The surface this binder covers is mostly helical: an acidic stretch near the target's N-terminus, and a neighbouring patch where arginines mix with nonpolar side chains. The target is an HTH arsR-type domain-containing protein from Pseudomonadota, and the binder is a 121-residue nanobody.

Target sequence: MEELNKVFESVADYFSLLSEPSRLKIMHCLCSGEESVNAVVQAAGLTQANASRHLSLLYRAGVVARRRDGNQVFYRLIDPNFAELCRTVCISIAARDEVQPRAAQRESLLRLERELKPKRRTPGTGRDSDAQQ

Starting nanobody: QVQLVESGGGSVQAGGSLRLSCAASGVTELVSTMGWFRQAPGKQREFVAAIRVRSGRTYYADSVKGRFTITRDNAKNTMYLQMDSLKPEDTAVYYCNAKLFFVNRRSEDYWGQGTQVTVSS

A model of the two together, with the target as the first chain:
Amino acid sequence: MEELNKVFESVADYFSLLSEPSRLKIMHCLCSGEESVNAVVQAAGLTQANASRHLSLLYRAGVVARRRDGNQVFYRLIDPNFAELCRTVCISIAARDEVQPRAAQRESLLRLERELKPKRRTPGTGRDSDAQQ
Amino acid sequence: QVQLVESGGGSVQAGGSLRLSCAASGVTELVSTMGWFRQAPGKQREFVAAIRVRSGRTYYADSVKGRFTITRDNAKNTMYLQMDSLKPEDTAVYYCNAKLFFVNRRSEDYWGQGTQVTVSS
């Protein structure tokens, strides 16, 4: 179907926005809330020029929103799907045998998944996302 | 937010060849599709060829299949149209097109200024 093919092409375009490690780091920094460019630079370990370029791209693509406050520019993530998609993919990568990271890296990714859950307590059935594998 | 510059147009005898170029600049990371359209005097602009930037999949109007080839150099953000076996019916202004992808709104089209192709008998 021609309309269905257009949908898949748009989905591919969406995933291409996610296919850059620097952009993924920036978007991860924004998962916890609004941040200034300087805060993103520090958290993502990028140059200011590189971070500004990726933030501008994400803004023009409609992934993030931007506001000025004096001489600072702040960004926030407005794409509702990114945090969940990123969490799902990171858990999947950490769990795969054929792409198994080093133990420390795998543990870090699994800790990230736990940190993104809204509320977590150890014994009280806190394993719902893992049960769906 | 994307600028497109065509080049390579000109005059040629029927059966000849031309190669058009379209250089893109600006927010080129958002370009999902590039293409060529043409408009002869008194006619509507018509589709000629397109290429998907990421997959490289190509599309052609029936009137040019087998004679025209669209390609793209990713490093230069430049698209090419190789036009072989040219006919007088191919005479038109050829326009470069880029389609930009957005997450939260529909795609936008950007156009070059056009380059004249004239095919004489």

All structures and binding effects here come from computation, not experiment. Residues are numbered sequentially along each chain, with no antibody scheme. Each step mutates the incumbent, the best design so far.

Q: Are V27F and T33S predicted to hurt binding?

A: No, they help. In CDR1, Val27 touches only the target's Arg60, while the larger Phe27 also reaches its Ser56 and Leu57. Position 33 makes no lasting contact either way, and binder Arg52 loses a hydrogen bond to the backbone of target Glu9. The ring's wider coverage may explain the gain, though neither mutation is tested alone. Both carry forward.

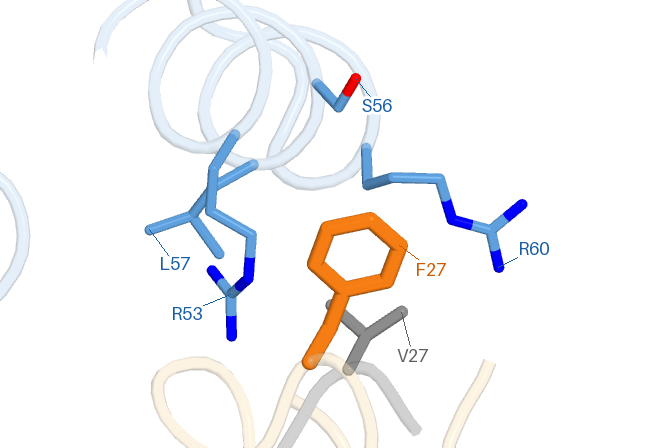
V27F, with the old side chain gray, the new one orange, and target residues Arg53, Ser56, Leu57 and Arg60 blue. Dashes in these pictures mark polar contacts in a single prediction; the text goes by what most predictions agree on, which may be fewer bonds.

Q: Is the variant with L30V and V103T predicted to bind more strongly?

A: No, it appears far weaker, with no reliable binding geometry. CDR1's Leu30 normally rests against target Leu57, Arg60 and Ala61, and CDR3's Val103 against target Tyr14 and Val63. Shortening one and making the other polar probably spoils this hydrophobic fit.

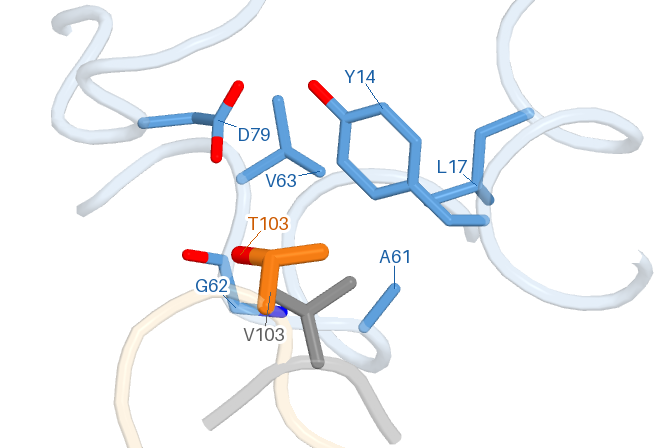
V103T among target residues Tyr14, Ala61 and Val63.

Q: Do E29G and R52G weaken or strengthen modelled binding?

A: They weaken it sharply, and no convincing complex emerges. In the incumbent, CDR1's Glu29 forms a salt bridge with target Arg53, and CDR2's Arg52 pairs with target Glu9 and Asp13. Glycine removes both side chains and may loosen the loops.

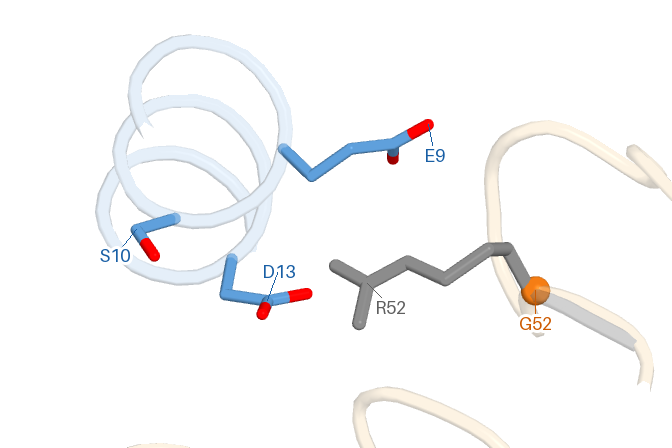
R52G laid onto the incumbent's pose, near target Glu9 and Asp13.

Q: Should F27V with R54S give a tighter or looser binder than the incumbent?

A: Much looser, by prediction, and its placement is uncertain. The Phe27 ring goes, as does CDR2's Arg54, which lies against target Ala12, forms a salt bridge with Asp13 and hydrogen bonds to Ser16. The starting design tolerates Val27, so suspicion leans toward R54S, without proof.

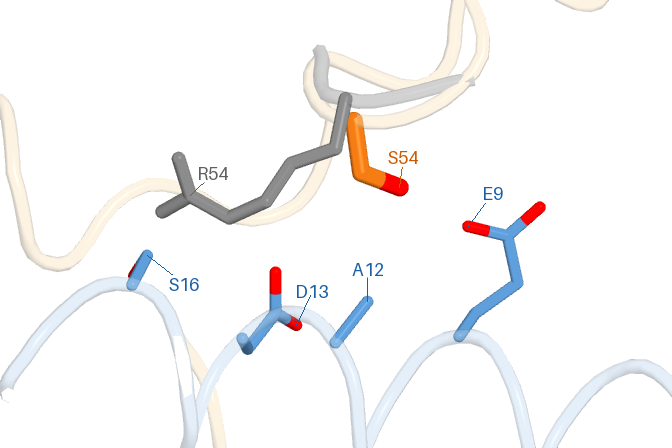
R54S laid onto the incumbent's pose, near target Ala12, Asp13 and Ser16.

Q: Is E29Y expected to improve, impair or maintain binding?

A: It likely impairs it badly, leaving no dependable pose. Binder Glu29 pairs with target Arg53 and leans on Leu57. A bulky, neutral tyrosine cannot make that salt bridge, which suggests that charge, size or both matter here.

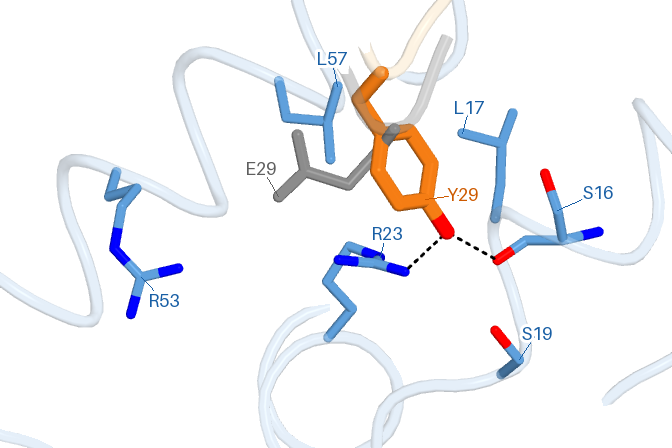
E29Y beside target Arg23, Arg53 and Leu57.

Q: Does F102W improve complementarity at the interface?

A: No, predicted binding worsens greatly, and the nanobody finds no clear seat. Phe102 in CDR3 lies over target Arg60 and Ala61. Tryptophan is also aromatic, but its larger ring system may not fit there.

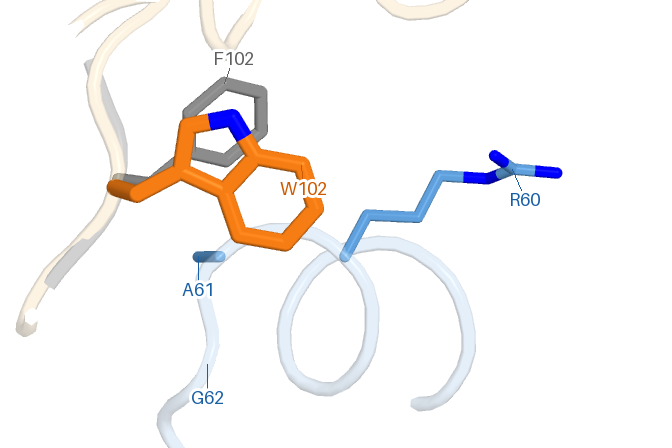
F102W beside target Arg60, Ala61 and Gly62.

Q: Do R54H and F101T hurt computed binding?

A: Yes, severely, with no trustworthy complex to inspect. Histidine is shorter than Arg54 and mostly neutral, so it probably cannot keep the salt bridge to target Asp13. Threonine removes the CDR3 ring that covers target Ser10, Asp13 and Tyr14. Either loss could be responsible.

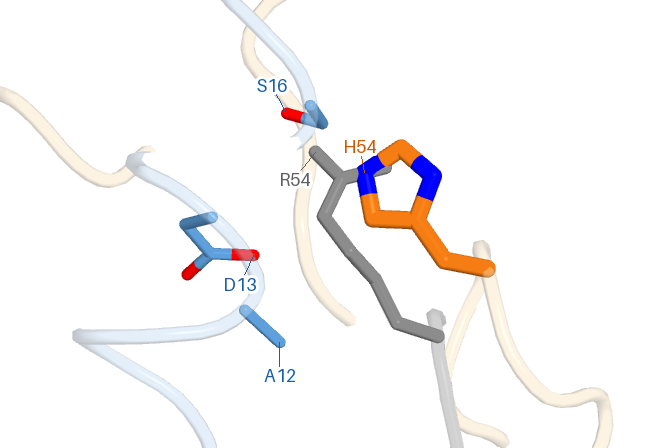
R54H near target Ala12, Asp13 and Ser16.

Q: Is the R52Y variant predicted to bind more strongly?

A: Yes, it appears to. Tyr52 still rests against target Glu9, although the salt bridges to Glu9 and Asp13 disappear. Meanwhile, binder Ser32 gains a hydrogen bond to target Asp13, and binder Arg57 meets target Asn5. The ring's packing and these new contacts seem to outweigh the lost charge pairing. R52Y joins the incumbent.

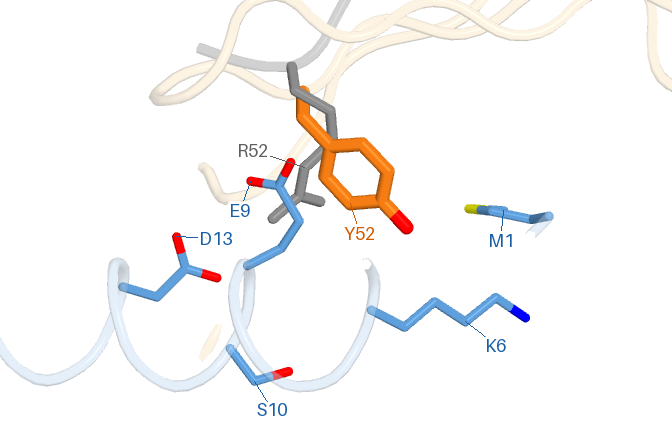
R52Y near target Lys6, Glu9 and Asp13.

Q: Does V31I weaken or strengthen binding?

A: Neither; the prediction is about steady. This CDR1 position has no persistent target contact with either side chain. Elsewhere, binder Arg105 no longer sits near the like-charged target Arg60, but binder Tyr110 loses its hydrogen bond to that arginine. The effects may cancel, and Val31 stays.

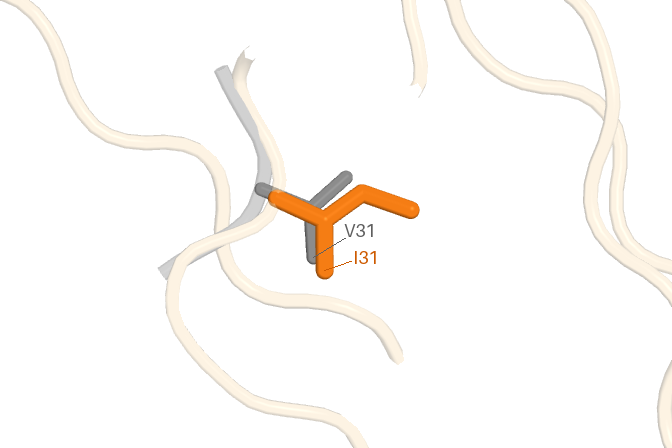
V31I, with no target residue close enough to draw.

Q: With R57H and F101I, is the modelled binder tighter or looser?

A: Far looser. In CDR2, position 57 trades contact with target Asn5 for a hydrogen bond to Glu9. Ile101 touches target Asp13 and Leu17, where Phe101 touches Asp13 and Tyr14, and binder Phe102 slips off target Arg60. A branched side chain may seat CDR3 less well than a flat ring, though R57H could contribute.

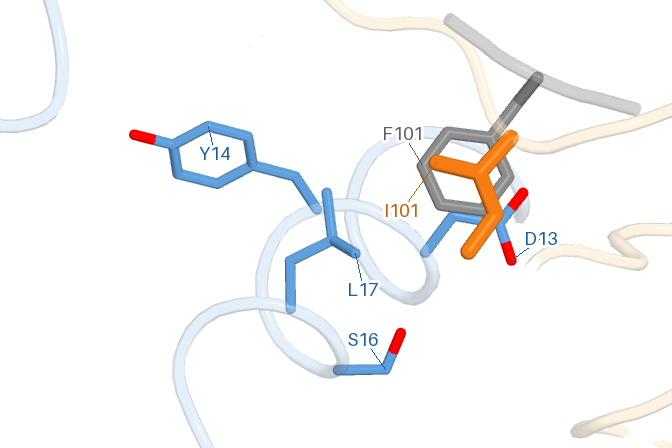
F101I among target Asp13, Tyr14 and Leu17.

Q: Are T28V and D109N expected to improve, impair or maintain binding?

A: They likely improve it. Neither position 28 in CDR1 nor 109 in CDR3 holds onto the target before or after, so direct contacts do not explain this. Binder Arg105 is no longer close to target Arg60, perhaps easing repulsion. Both mutations carry forward.

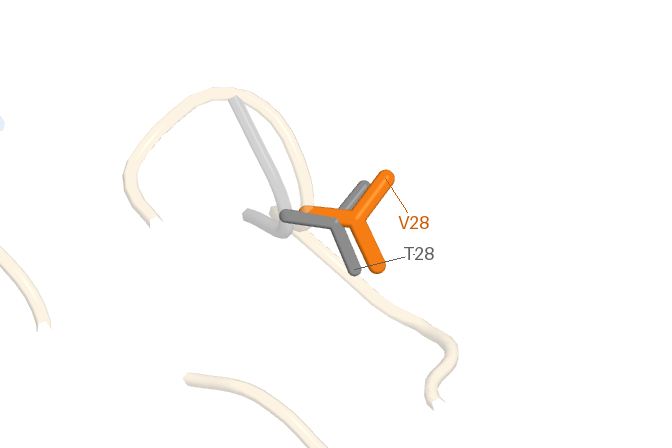
T28V, with no target residue within drawing range.

Q: Do L30N and F101I improve the fit to the target?

A: No, computed binding falls steeply, and the pose becomes unreliable. Polar asparagine replaces a leucine nestled against target Leu57, Arg60 and Ala61, while isoleucine replaces the ring now lying on target Asp13 and Leu17. Both plausibly disturb nonpolar packing.

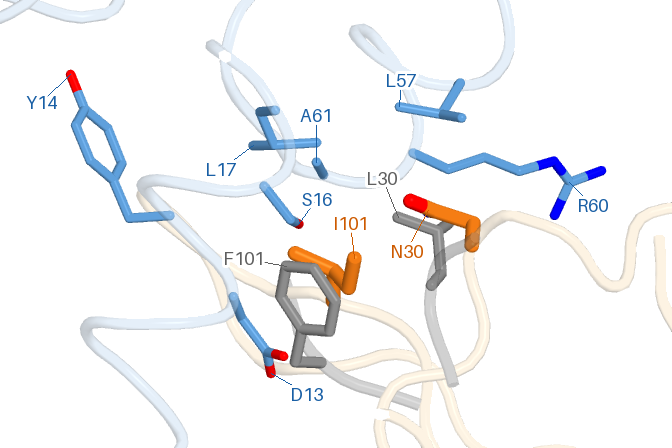
F101I and L30N with target Asp13, Leu17, Leu57, Arg60 and Ala61.

Q: Does F101K hurt predicted binding?

A: Yes, greatly. Lys101 still touches target Asp13 and hydrogen bonds to Ser16, but leaves Leu17. Binder Phe27 also loses target Leu57 and Arg60, and binder Leu30 loses target Ala61. New contacts, including a salt bridge from binder Glu108 to target Arg60, do not compensate. Phe101 apparently helps keep CDR1 seated too.

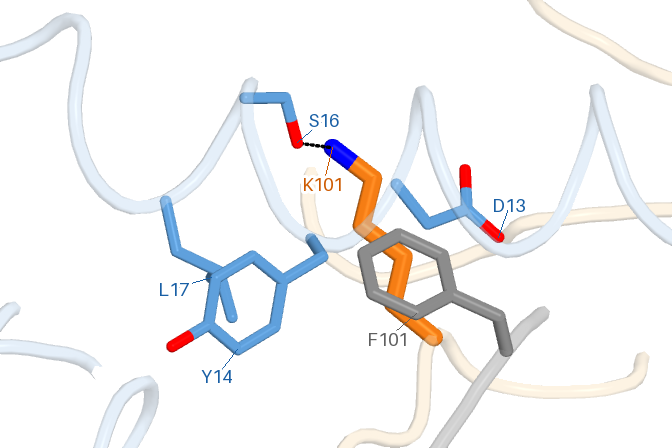
F101K among target Asp13, Ser16 and Leu17.

Q: Is the variant with S32K and R54Y predicted to bind more strongly?

A: No, it appears much weaker and cannot be placed with assurance. Binder Ser32 and Arg54 both engage target Asp13. Lysine offers a suitable charge but may be too long for serine's spot in CDR1, and tyrosine cannot replace arginine's salt bridge.

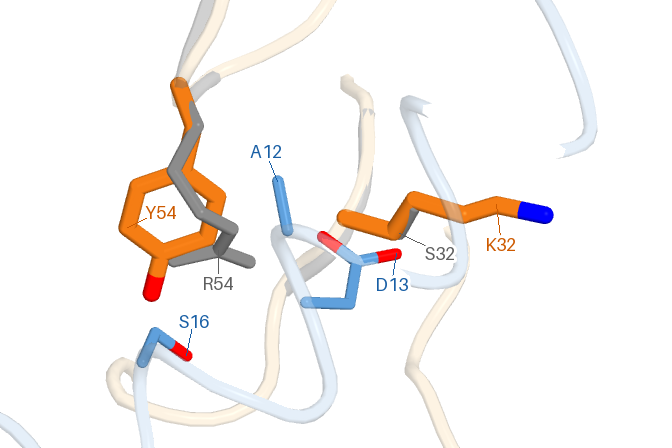
R54Y and S32K laid onto the incumbent's pose, near target Ala12, Asp13 and Ser16.

Q: Does R54N weaken or strengthen modelled binding?

A: It weakens it greatly. Asn54 hydrogen bonds to target Asp13 but gives up the salt bridge and the contacts with Ala12 and Ser16. Binder Phe101 gains target Tyr14, while Phe27 and Glu29 in CDR1 lose target Ser56 and Leu57, respectively. This site seems to need arginine's reach and charge.

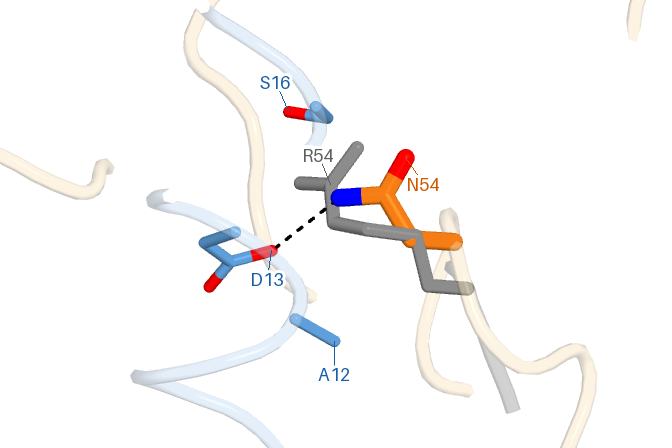
R54N beside target Ala12, Asp13 and Ser16.

Q: Do S32D and Y52F make a tighter or looser binder than the incumbent?

A: Far looser is the prediction, with no settled arrangement. Aspartate puts a negative charge where binder Ser32 hydrogen bonds to target Asp13, making repulsion plausible. Phenylalanine also drops the hydroxyl from the ring beside target Glu9, and the effects cannot be separated.

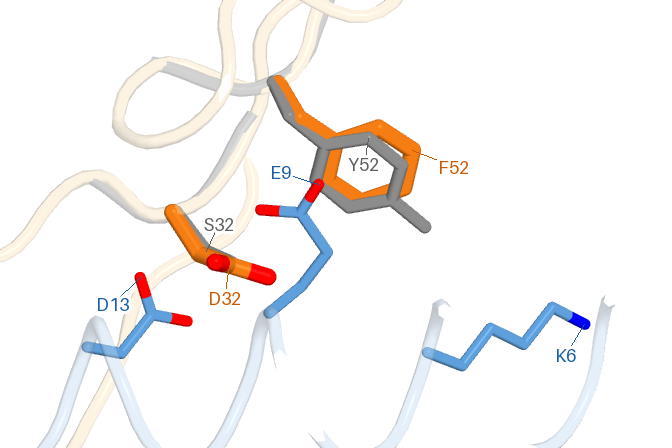
S32D and Y52F laid onto the incumbent's pose, near target Lys6, Glu9 and Asp13.

Q: Are F101K and R105W expected to improve, impair or maintain binding?

A: They likely impair it heavily, leaving the complex ill defined. Lysine again removes the ring from target Asp13 and Leu17, and tryptophan replaces a CDR3 arginine that hydrogen bonds to the backbone of target Arg60. F101K is damaging alone, so this step says little about R105W.

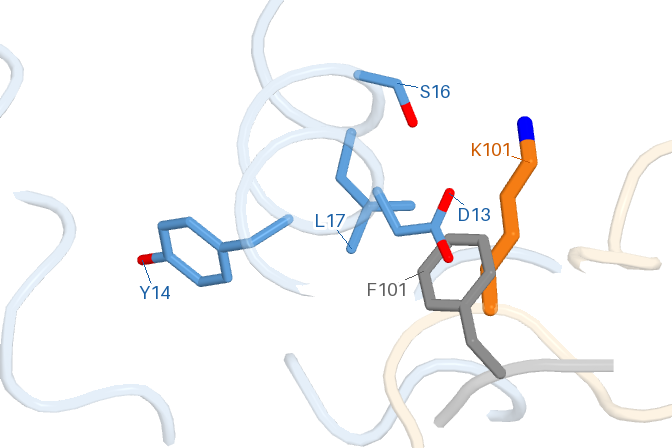
F101K near target Asp13, Tyr14, Ser16 and Leu17.

Q: Do Y52R and F101P improve complementarity?

A: No, predicted binding is far worse, and no credible pose remains. Y52R undoes the earlier gain beside target Glu9. Proline takes the aromatic ring away from target Asp13 and Leu17 and may also distort CDR3.

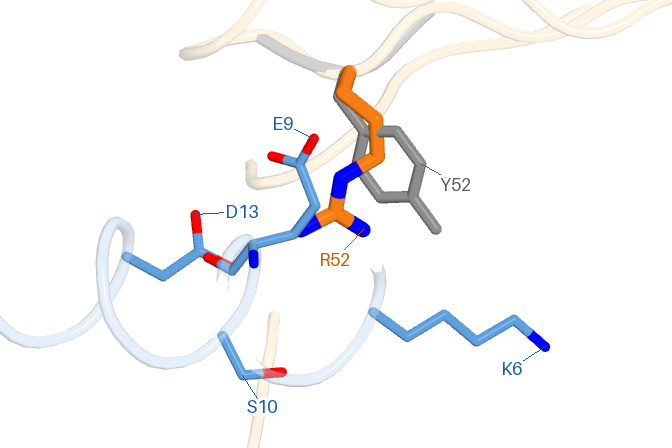
Y52R laid onto the incumbent's pose, near target Glu9 and Asp13.

The best design carries V27F, T28V, T33S, R52Y and D109N. It is predicted to bind far better than the starting nanobody, with a confidently modelled interface.

Final sequence: QVQLVESGGGSVQAGGSLRLSCAASGFVELVSSMGWFRQAPGKQREFVAAIYVRSGRTYYADSVKGRFTITRDNAKNTMYLQMDSLKPEDTAVYYCNAKLFFVNRRSENYWGQGTQVTVSS

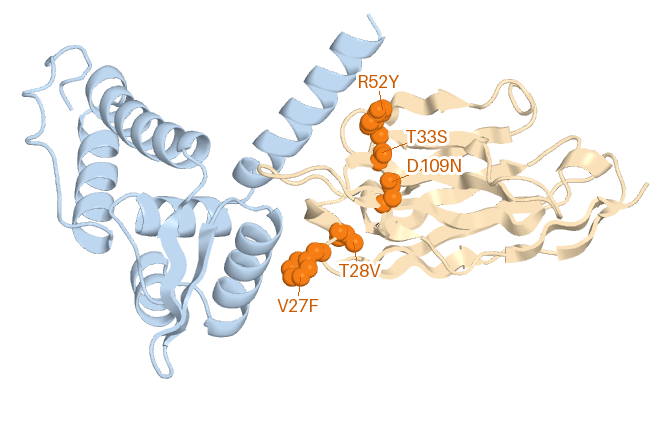
The final complex, with the target pale blue, the binder pale orange and side chains that differ from the start as orange spheres.

Along the target's acidic helix, the predictions favor a binder with arginine at 54 to reach Asp13 and Ser16, and tyrosine rather than arginine at 52 against Glu9. A small hydrogen-bonding residue at 32 also appears to suit target Asp13, though that position changes only in paired mutations.

Around the target's Arg53, Leu57, Arg60 and Ala61, they favor glutamate at binder position 29 and nonpolar cover from Phe27, Leu30 and Phe102. The binder's Phe101 and Val103 extend that cover to target Leu17, Tyr14 and Val63, and Val103 adds a backbone hydrogen bond to target Ala61. The evidence at 27, 30 and 103 also comes from pairs, as does the benefit of Val28 and Asn109 away from direct contact.

The predictions argue against shortening or neutralizing the binder's Arg54, swapping Glu29 for a bulky neutral ring, enlarging Phe102 or removing the ring at 101. Opposite charge alone is a poor guide: near the same target Asp13, they prefer a positive side chain at 54 but an aromatic one at 52 and 101.